Substitutions at an antibody interface with a Bradyrhizobium DUF1488 protein

A phenylalanine projecting from a helix is the landmark of the site considered here, on a DUF1488 domain-containing protein from Bradyrhizobium. The site also takes in a strand and a proline-rich loop.

Target sequence: MLHSIKTTRFNVTVRRIATGCDFHISLFARDEATACERAKDRARFAEGISRAKLATLEANGIAVFRVVSSGISPDQSRPVGKAPRPLAFPPLN

Starting antibody Fv: VH: QVQLVQSGAEVKKPGASVKVSCKASGYTFLSSSINWVRQAPRQGLEWMGMIVIRFNVIRYAQKFKDRVTMTRDTSTSTVYMELSSLRSEDTAVYYCARLNEENRDLGFDYWGQGTLVTVSS VL: DIVMTQTPLSLSVTPGQPASISCRSSESVLDDDGKTYLYWYLHKPGQPPQLLIYLASNRFSGVPDRFSGSGSGTDFTLKISRVEAEDVGVYYCMQNLKSPPTFGGGTKVEIK

A model of the two together, with the target as the first chain:
């Protein structure tokens, strides 16, 4: 199947609220809301926090990550020769 | 086996930039993060930032956030650290260190040989 | 940031004798997963730092059994049961529970 999902590169800055530390993520997504949610999940991964642990923290009212900025990247270039499909690398944890 | 080979020593003037490379071999590059750590003369080890290779997630230490850029090239299994607006205090040995995302318990398990950057007038 | 404090600053050891290095963290490095994110490194002259101990007490692959780590919470110890000439260098503890990872100031071990 050769149909592709239209995607745009977004630059997203995510903050770990407890520490004030920022994560810089650049990724292709179909819209900004999806880009922000995926960026938070990537920041979670970089912190070594499991999705189950994050869900537990949030269920207990602890906000862990916040998007502090997002926007369309001025660089929309794509690697030459790649098939146009969503990149879905399995999370390592 | 796991190997991180860094680019050679550099001598720079204040205000210049330096770009240090770290080429990985002997393991699955995409399953790792690369951390940059430096040691100035008679000083301890200081973490500068990291890049999660699979997802291109970058975090910088607050001290360096306005002067450091980290990038990766998955086709050559290489990461880069560029430090701009160099000062004499940036004279140090710069190390890249691997974190295996499939076993984070090991911490920084393999390190590059180090790159001496000397900043002098 | 979590401050890591090592003592002593240096050790001069007769070959074959034991050595003990202390590391104290300004806050606990035990996570709620039961793991203690405390690491020991040896930095020999002219070589990159090498991992000795991970998660406070586990020897990394290829590390001789004369090295052992212990402790919990905020107080940690690296012991070398019989110091050999090849053990000379600077020893560092590191925590990797909270970003940024932070290192102790180092303990220089030399042979007298």
């Amino acid at each position: 199947m050769l149909h592709s999902i239209k995607t745009t590169r977004f630059n997203v800055t995510v903050r770990r609220i407890a520490t004030g530390c920022d994560f810089h993520i650049s990724l292709f997504a179909r819209d900004e809301a999806t880009a922000c949610e995926r960026a938070k999940d990537r920041a979670r991964f970089a912190e070594g926090i499991s999705r189950a642990k994050l869900a537990t923290l949030e269920a207990n009212g602890i906000a862990v990550f916040r998007v502090v900025s997002s926007g369309i990247s001025p660089d929309q270039s794509r690697p030459v020769g790649k098939a146009p499909r969503p990149l879905a690398f399995p999370p390592l944890n | 086996q796991v190997q991180l080979v860094q680019s050679g020593a550099e001598v720079k003037k204040p205000g210049a930039s330096v770009k240090v490379s770290c080429k990985a071999s002997g393991y699955t590059f995409l399953s790792s993060s690369i951390n940059w750590v430096r040691q100035a003369p008679r000083q301890g080890l200081e973490w500068m930032g990291m890049i999660v290779i699979r997802f291109n997630v970058i975090r910088y230490a607050q001290k360096f956030k306005d002067r450091v850029t980290m990038t990766r090239d998955t086709s050559t299994s290489t990461v880069y650290m560029e430090l701009s607006s160099l000062r004499s205090e940036d004279t140090a040995v710069y190390y890249c260190a691997r974190l295996n995302e499939e076993n984070r318990d090991l911490g920084f398990d393999y390190w590059g040989q180090g790159t001496l950057v000397t900043v002098s007038s | 940031d979590i401050v890591m404090t090592q003592t002593p600053l240096s050790l001069s050891v007769t070959p074959g004798q034991p050595a003990s290095i202390s590391c104290r963290s300004s806050e606990s490095v035990l996570d709620d997963d039961g793991k203690t994110y405390l690491y020991w490194y040896l930095h020999k002259p002219g070589q990159p730092p090498q991992l000795l101990i991970y998660l406070a007490s586990n020897r990394f692959s290829g590390v001789p059994d004369r090295f052992s780590g212990s402790g919990s919470g905020t107080d940690f110890t690296l012991k070398i049961s019989r110091v050999e000439a090849e053990d000379v260098g600077v020893y560092y503890c590191m925590q990797n529970l909270k970003s940024p990872p932070t290192f102790g100031g180092g303990t220089k071990v030399e042979i007298k």

All structures and binding effects are computed rather than measured, and may be mistaken. Antibody residues are labelled heavy or light and numbered sequentially along each chain; residues without a chain label belong to the target. Each round modifies the current lead, the best design up to that point.

1. Heavy Val57 to Ser alters a CDR-H2 residue that rests against Phe23, Ile25 and Arg42 of the target. The substitution probably impairs binding severely. The model cannot place this variant reliably, so its contacts are unknown, but a small hydroxyl-bearing side chain plausibly suits this largely nonpolar patch poorly.

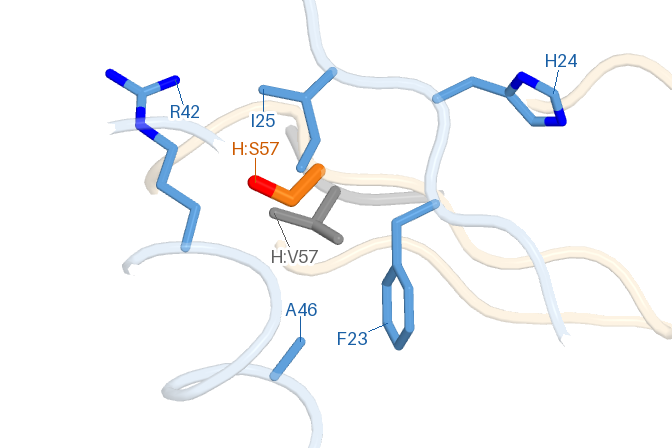
Heavy Val57 to Ser, with the old side chain in gray, the new one in orange, and target Phe23, His24, Ile25, Arg42 and Ala46 in blue. The close-ups each come from a single predicted structure, whose polar contacts are dashed; the text follows the consensus of the predictions, so the two can differ.

2. Heavy Arg59 to Val replaces a CDR-H2 residue that touches Phe23 and forms a salt bridge with Glu47. The variant shows greatly improved predicted binding and becomes the current lead. Valine keeps the Phe23 contact without the salt bridge, suggesting that compact, nonpolar packing is worth more here than the charge pair.

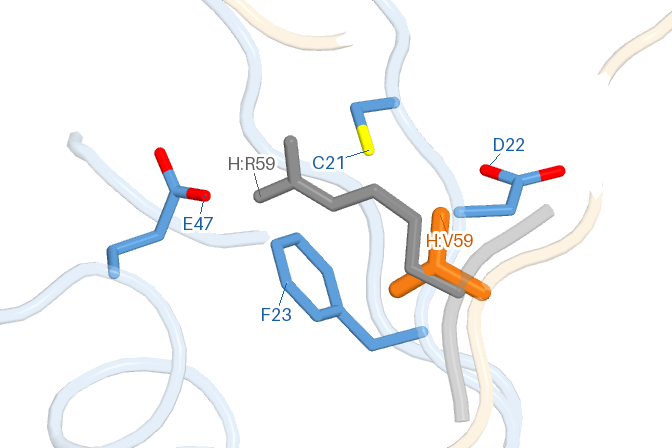
Heavy Arg59 to Val, beside target Phe23 and Glu47.

3. Heavy Arg104 to His changes a CDR-H3 residue that hydrogen-bonds to the Ala46 backbone and lies against Gly48. The calculation places it far below the current lead. Histidine makes no lasting contact, perhaps because it lacks the reach to donate a hydrogen bond at the end of the target helix.

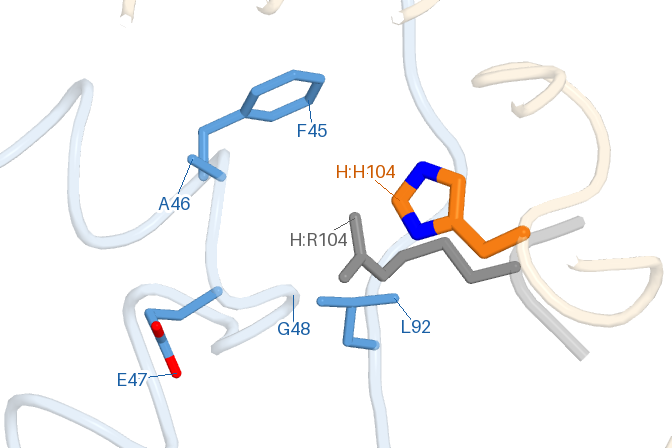
Heavy Arg104 to His, near target Phe45, Ala46, Glu47 and Gly48.

4. Heavy Val59 to Arg, at the Phe23 contact, is paired with heavy Asp105 to Arg, at a CDR-H3 position with no stable partner on the target. Computationally, this binder compares unfavorably with the current lead. Heavy Arg59 touches Cys21 and Phe23 and regains the Glu47 salt bridge, while heavy Arg105 remains unengaged. The loss agrees with round 2, although the effects of the substitutions cannot be separated.

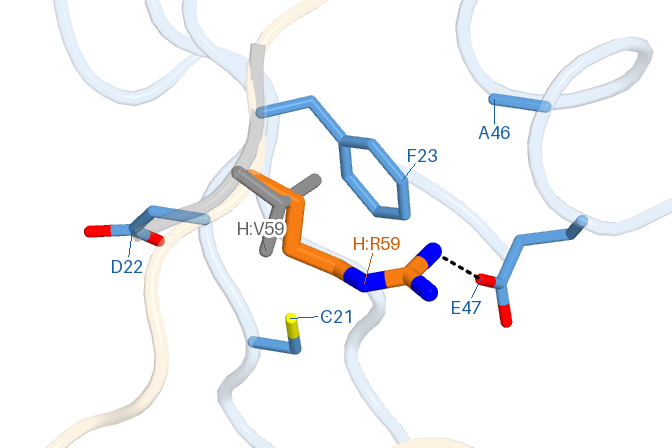
Heavy Val59 to Arg, with target Cys21, Phe23 and Glu47.

5. Heavy Phe55 to Gln acts on a CDR-H2 residue that packs against Arg42 and Phe45 and bonds to Arg42 through its own backbone. Per the model, affinity probably falls sharply. Glutamine retains these contacts, but heavy Val57 parts from Ala46 and heavy Arg104 from Gly48. The ring may supply a broad, rigid surface that also steadies neighboring contacts.

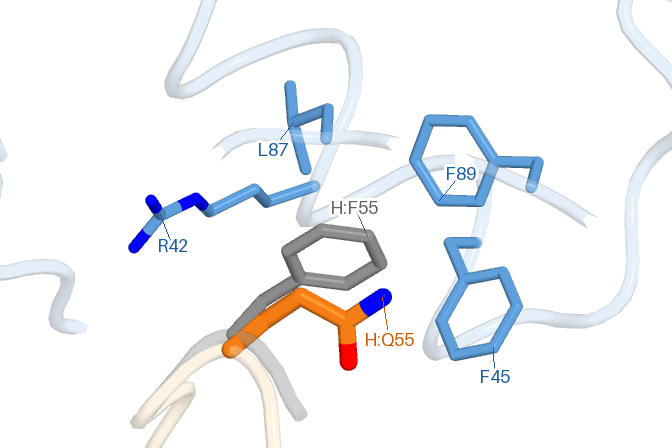
Heavy Phe55 to Gln, with target Arg42, Phe45 and Phe89.

6. Heavy Val57 to Tyr accompanies heavy Glu101 to Val in CDR-H3. The original valine touches Phe23, Ile25, Arg42 and Ala46, and the glutamate touches Phe45. The variant's modelled grip is much looser than before. In an altered pose, heavy Tyr57 meets Phe23 and Ile25 and hydrogen-bonds to the His24 backbone, while heavy Val101 stays against Phe45. Tyrosine may be too bulky for the space between strand and helix, though either substitution could contribute.

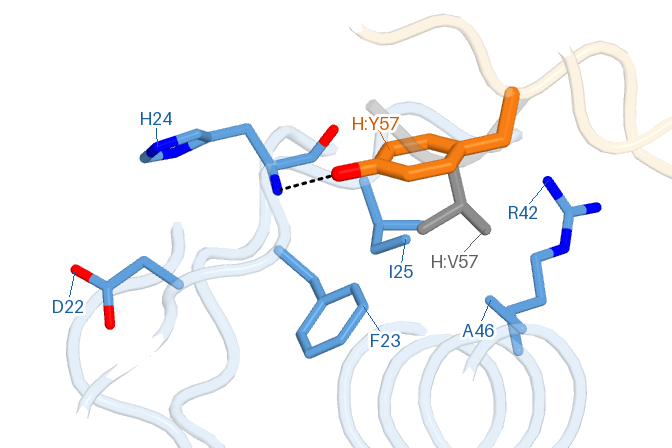
Heavy Val57 to Tyr, among target Phe23, His24, Ile25 and Arg42.

7. Heavy Phe55 to Val puts a branched aliphatic group in place of the ring beside Arg42 and Phe45. This probably weakens binding greatly. The local packing and backbone hydrogen bond persist, but heavy Glu101 loses Phe45 and heavy Arg104 loses Gly48. Taken with round 5, this suggests that the position needs size or aromatic shape as well as hydrophobicity.

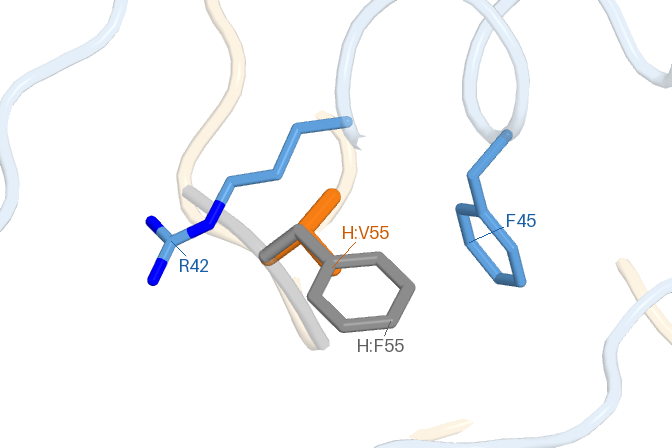
Heavy Phe55 to Val, beside target Arg42 and Phe45.

8. Light Asp32 to Ser removes a CDR-L1 charge that pairs with Lys53. The variant shows essentially unchanged predicted binding and is not retained. Serine hydrogen-bonds to Lys53, and light Asp31 takes up a salt bridge with the same lysine, which likely compensates.

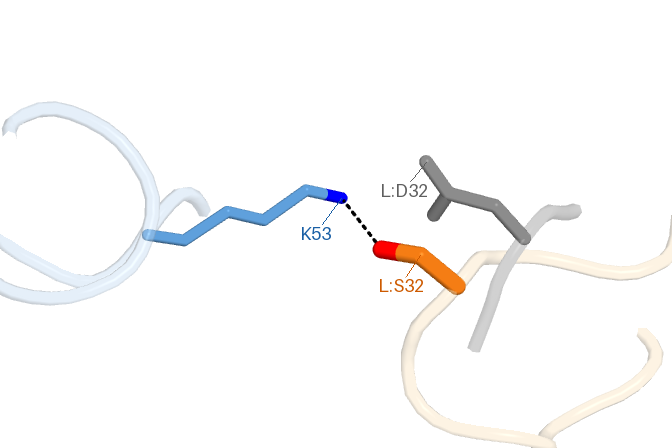
Light Asp32 to Ser, with target Lys53.

9. Heavy Glu101 to Asp shortens a residue touching Phe45, while heavy Arg104 to Tyr replaces the partner of Gly48 and the Ala46 backbone. The prediction puts the pair well below the current lead. Heavy Asp101 still meets Phe45, and heavy Tyr104 keeps Gly48 but bonds to the Phe45 backbone instead. Losing arginine is a plausible cause, given round 3, but is not isolated here.

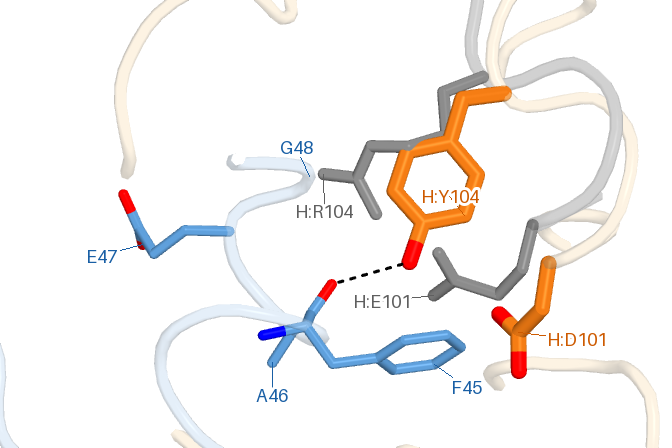
Heavy Arg104 to Tyr and heavy Glu101 to Asp, near target Phe45, Ala46 and Gly48.

10. Heavy Phe55 to Ala removes the ring beside Arg42 and Phe45, and heavy Ile58 to Thr changes a CDR-H2 residue whose backbone pairs with that of His24. In the computation, this binder fares far worse than the current lead. Both backbone bonds survive, but heavy Ala55 touches Arg42 and Phe89 and misses Phe45. Heavy Glu101 also leaves Phe45, and light Asp32 loses its Lys53 salt bridge. Rounds 5 and 7 point toward the missing ring, without excluding an effect of threonine.

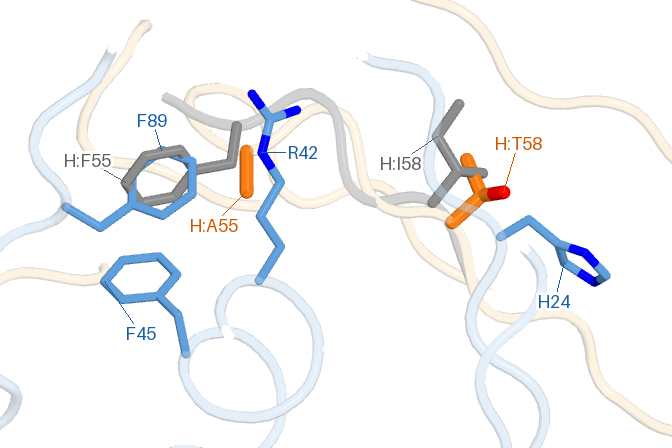
Heavy Phe55 to Ala and heavy Ile58 to Thr, with target His24, Arg42, Phe45 and Phe89.

11. Heavy Ile58 to Gln changes the backbone partner of His24 on its own. According to the model, it probably leaves affinity about the same, and isoleucine is kept. The backbone pairing holds, although heavy Val57 slips from Ala46. An interaction made through the main chain would be expected to tolerate different side chains.

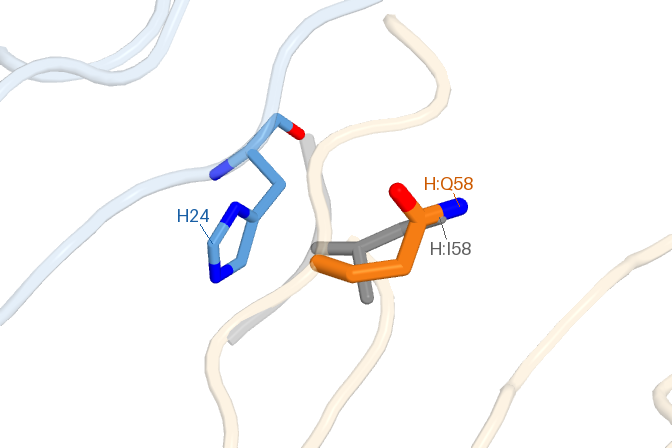
Heavy Ile58 to Gln, beside target His24.

12. Heavy Glu101 to Tyr, at the Phe45 contact, is combined with light Ser99 to Met, at a CDR-L3 contact with Cys21. The predicted grip is tighter than before, and both substitutions enter the current lead. Heavy Tyr101 spans Phe45 and Phe89, while light Met99 remains against Cys21. Heavy Arg104 gains a bond to the Phe45 backbone but leaves Gly48, light Asp31 pairs with Lys53, and heavy Val57 leaves Ala46. Both new side chains offer more nonpolar surface, so either may account for the gain.

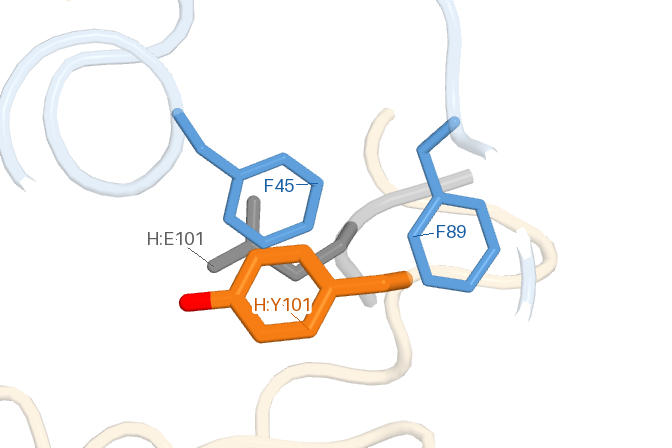
Heavy Glu101 to Tyr, with target Phe45 and Phe89.

13. Heavy Leu30 to Phe enlarges a CDR-H1 residue lying against Pro84. It probably makes little difference to binding, and leucine stays. Phenylalanine only grazes Phe89, which heavy Arg54 now also contacts, so one peripheral interaction may simply be traded for another.

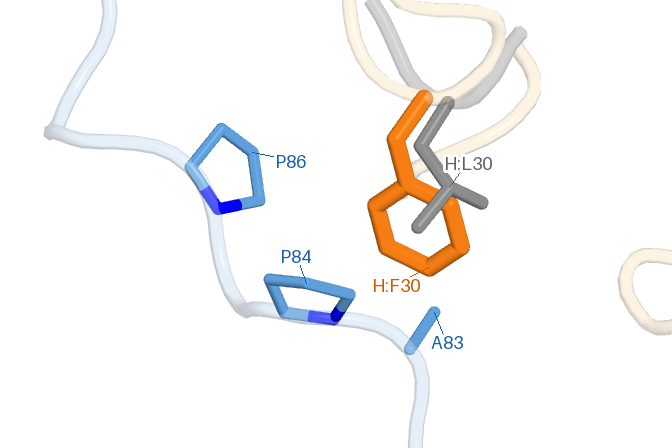
Heavy Leu30 to Phe, near target Ala83, Pro84 and Pro86.

14. Heavy Val59 to His, at Phe23, comes with heavy Tyr101 to Val, at Phe45 and Phe89. The variant shows markedly reduced binding in the model. Heavy His59 touches Cys21 and Phe23 and bonds to the Asp22 backbone, while heavy Val101 keeps only Phe45. Heavy Val57 regains Ala46 and heavy Arg104 regains Gly48, but heavy Phe55 loses its hydrogen bond to Arg42. A larger polar residue at heavy 59, the missing ring at heavy 101, or both may outweigh the added contacts.

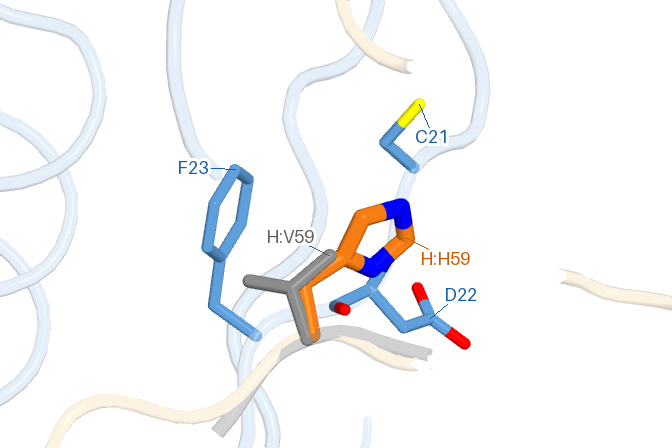
Heavy Val59 to His, along target Cys21, Asp22 and Phe23.

15. Heavy Val57 to Gly deletes the side chain seated among Phe23, Ile25 and Arg42. Modelling ranks it far beneath the current lead. Glycine merely brushes His24 and Ile25, heavy Val52 leaves Phe45, and heavy Phe55 loses its bond to Arg42. An unfilled space and a more flexible loop could together unsettle CDR-H2.

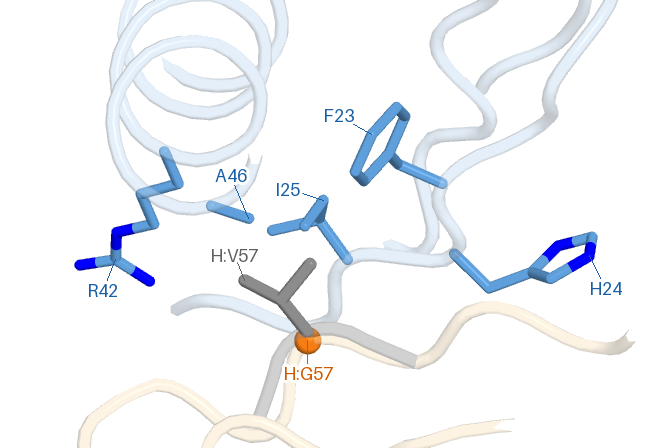
Heavy Val57 to Gly, among target Phe23, His24, Ile25 and Arg42.

16. Heavy Arg54 to Tyr exchanges a CDR-H2 residue that touches Leu87 in the proline-rich loop. Computationally, this binder compares favorably with the current lead and replaces it. Tyrosine lies against Arg85, Pro86 and Phe89, heavy Phe55 reaches Pro90, and heavy Val52 shifts from Phe45 to Phe89. Aromatic rings generally pack well on proline, and removing a positive charge near Arg85 may also help.

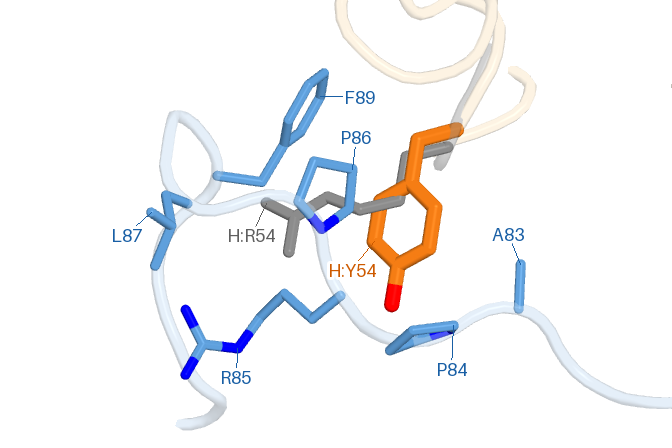
Heavy Arg54 to Tyr, with target Arg85, Pro86, Leu87 and Phe89.

17. Heavy Tyr54 to Ala trims the residue touching Arg85, Pro86 and Phe89 to a methyl group. The model indicates that this probably lowers affinity. Alanine retains only Phe89, while heavy Val52 loses Phe89 and heavy Phe55 loses Pro90. Since alanine is also uncharged, the tyrosine side chain appears to contribute something beyond the removal of charge.

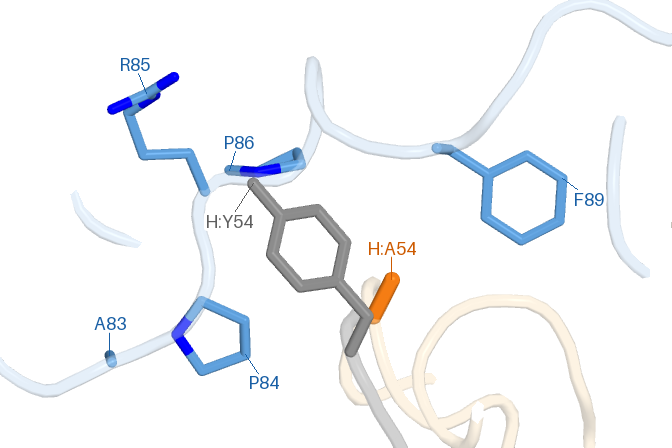
Heavy Tyr54 to Ala, beside target Arg85, Pro86 and Phe89.

18. Heavy Arg104 to Pro replaces the donor to the Phe45 and Ala46 backbones, and light Met99 to Ser reverts the residue against Cys21. The computed grip is looser than before. Heavy Pro104 has no persistent contact, and light Ser99 only skims Cys21 and Glu47. Lost hydrogen bonds and reduced packing are both plausible causes.

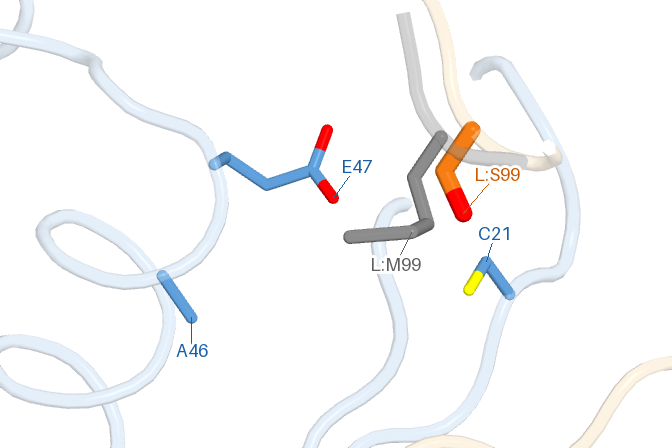
Light Met99 to Ser, with target Cys21, Ala46 and Glu47.

The best design overall is the lead from round 16, which carries heavy Arg54 to Tyr, heavy Arg59 to Val, heavy Glu101 to Tyr and light Ser99 to Met. It is predicted to bind far better than the starting antibody, and its interface is modelled with confidence.

Final sequence: VH: QVQLVQSGAEVKKPGASVKVSCKASGYTFLSSSINWVRQAPRQGLEWMGMIVIYFNVIVYAQKFKDRVTMTRDTSTSTVYMELSSLRSEDTAVYYCARLNYENRDLGFDYWGQGTLVTVSS VL: DIVMTQTPLSLSVTPGQPASISCRSSESVLDDDGKTYLYWYLHKPGQPPQLLIYLASNRFSGVPDRFSGSGSGTDFTLKISRVEAEDVGVYYCMQNLKMPPTFGGGTKVEIK

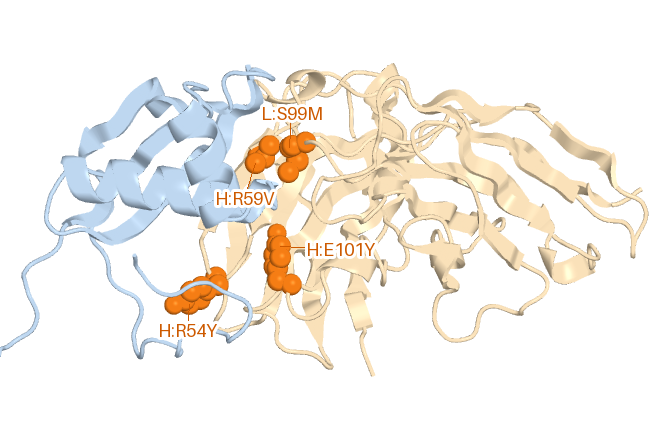
The whole final complex, with the target in pale blue, the antibody in pale orange, and side chains that differ from the start as orange spheres.

The predictions favor an interface carried chiefly by CDR-H2, with aromatic residues facing the target's helix and loop and compact nonpolar residues along its strand. Heavy 54 favors tyrosine against Arg85, Pro86 and Phe89, and heavy 55 favors phenylalanine against Arg42, Phe45, Phe89 and Pro90. Valine suits heavy 57 and heavy 59, both beside Phe23. In CDR-H3, arginine at heavy 104 reaches the backbone at the end of the helix. Tyrosine at heavy 101 and methionine at light 99 are favored together, though their separate contributions are unresolved. There is some latitude at heavy 58, which pairs with His24 through its backbone, and at heavy 30 and light 32.

The predictions argue against removing the rings at heavy 54 and heavy 55, shrinking heavy 57, or replacing heavy Arg104. Paired substitutions also cast doubt on a bulky residue at heavy 57 and on histidine at heavy 59. Arginine at heavy 59 is disfavored despite its salt bridge, so along this strand a close nonpolar fit is expected to serve better than a charge pair.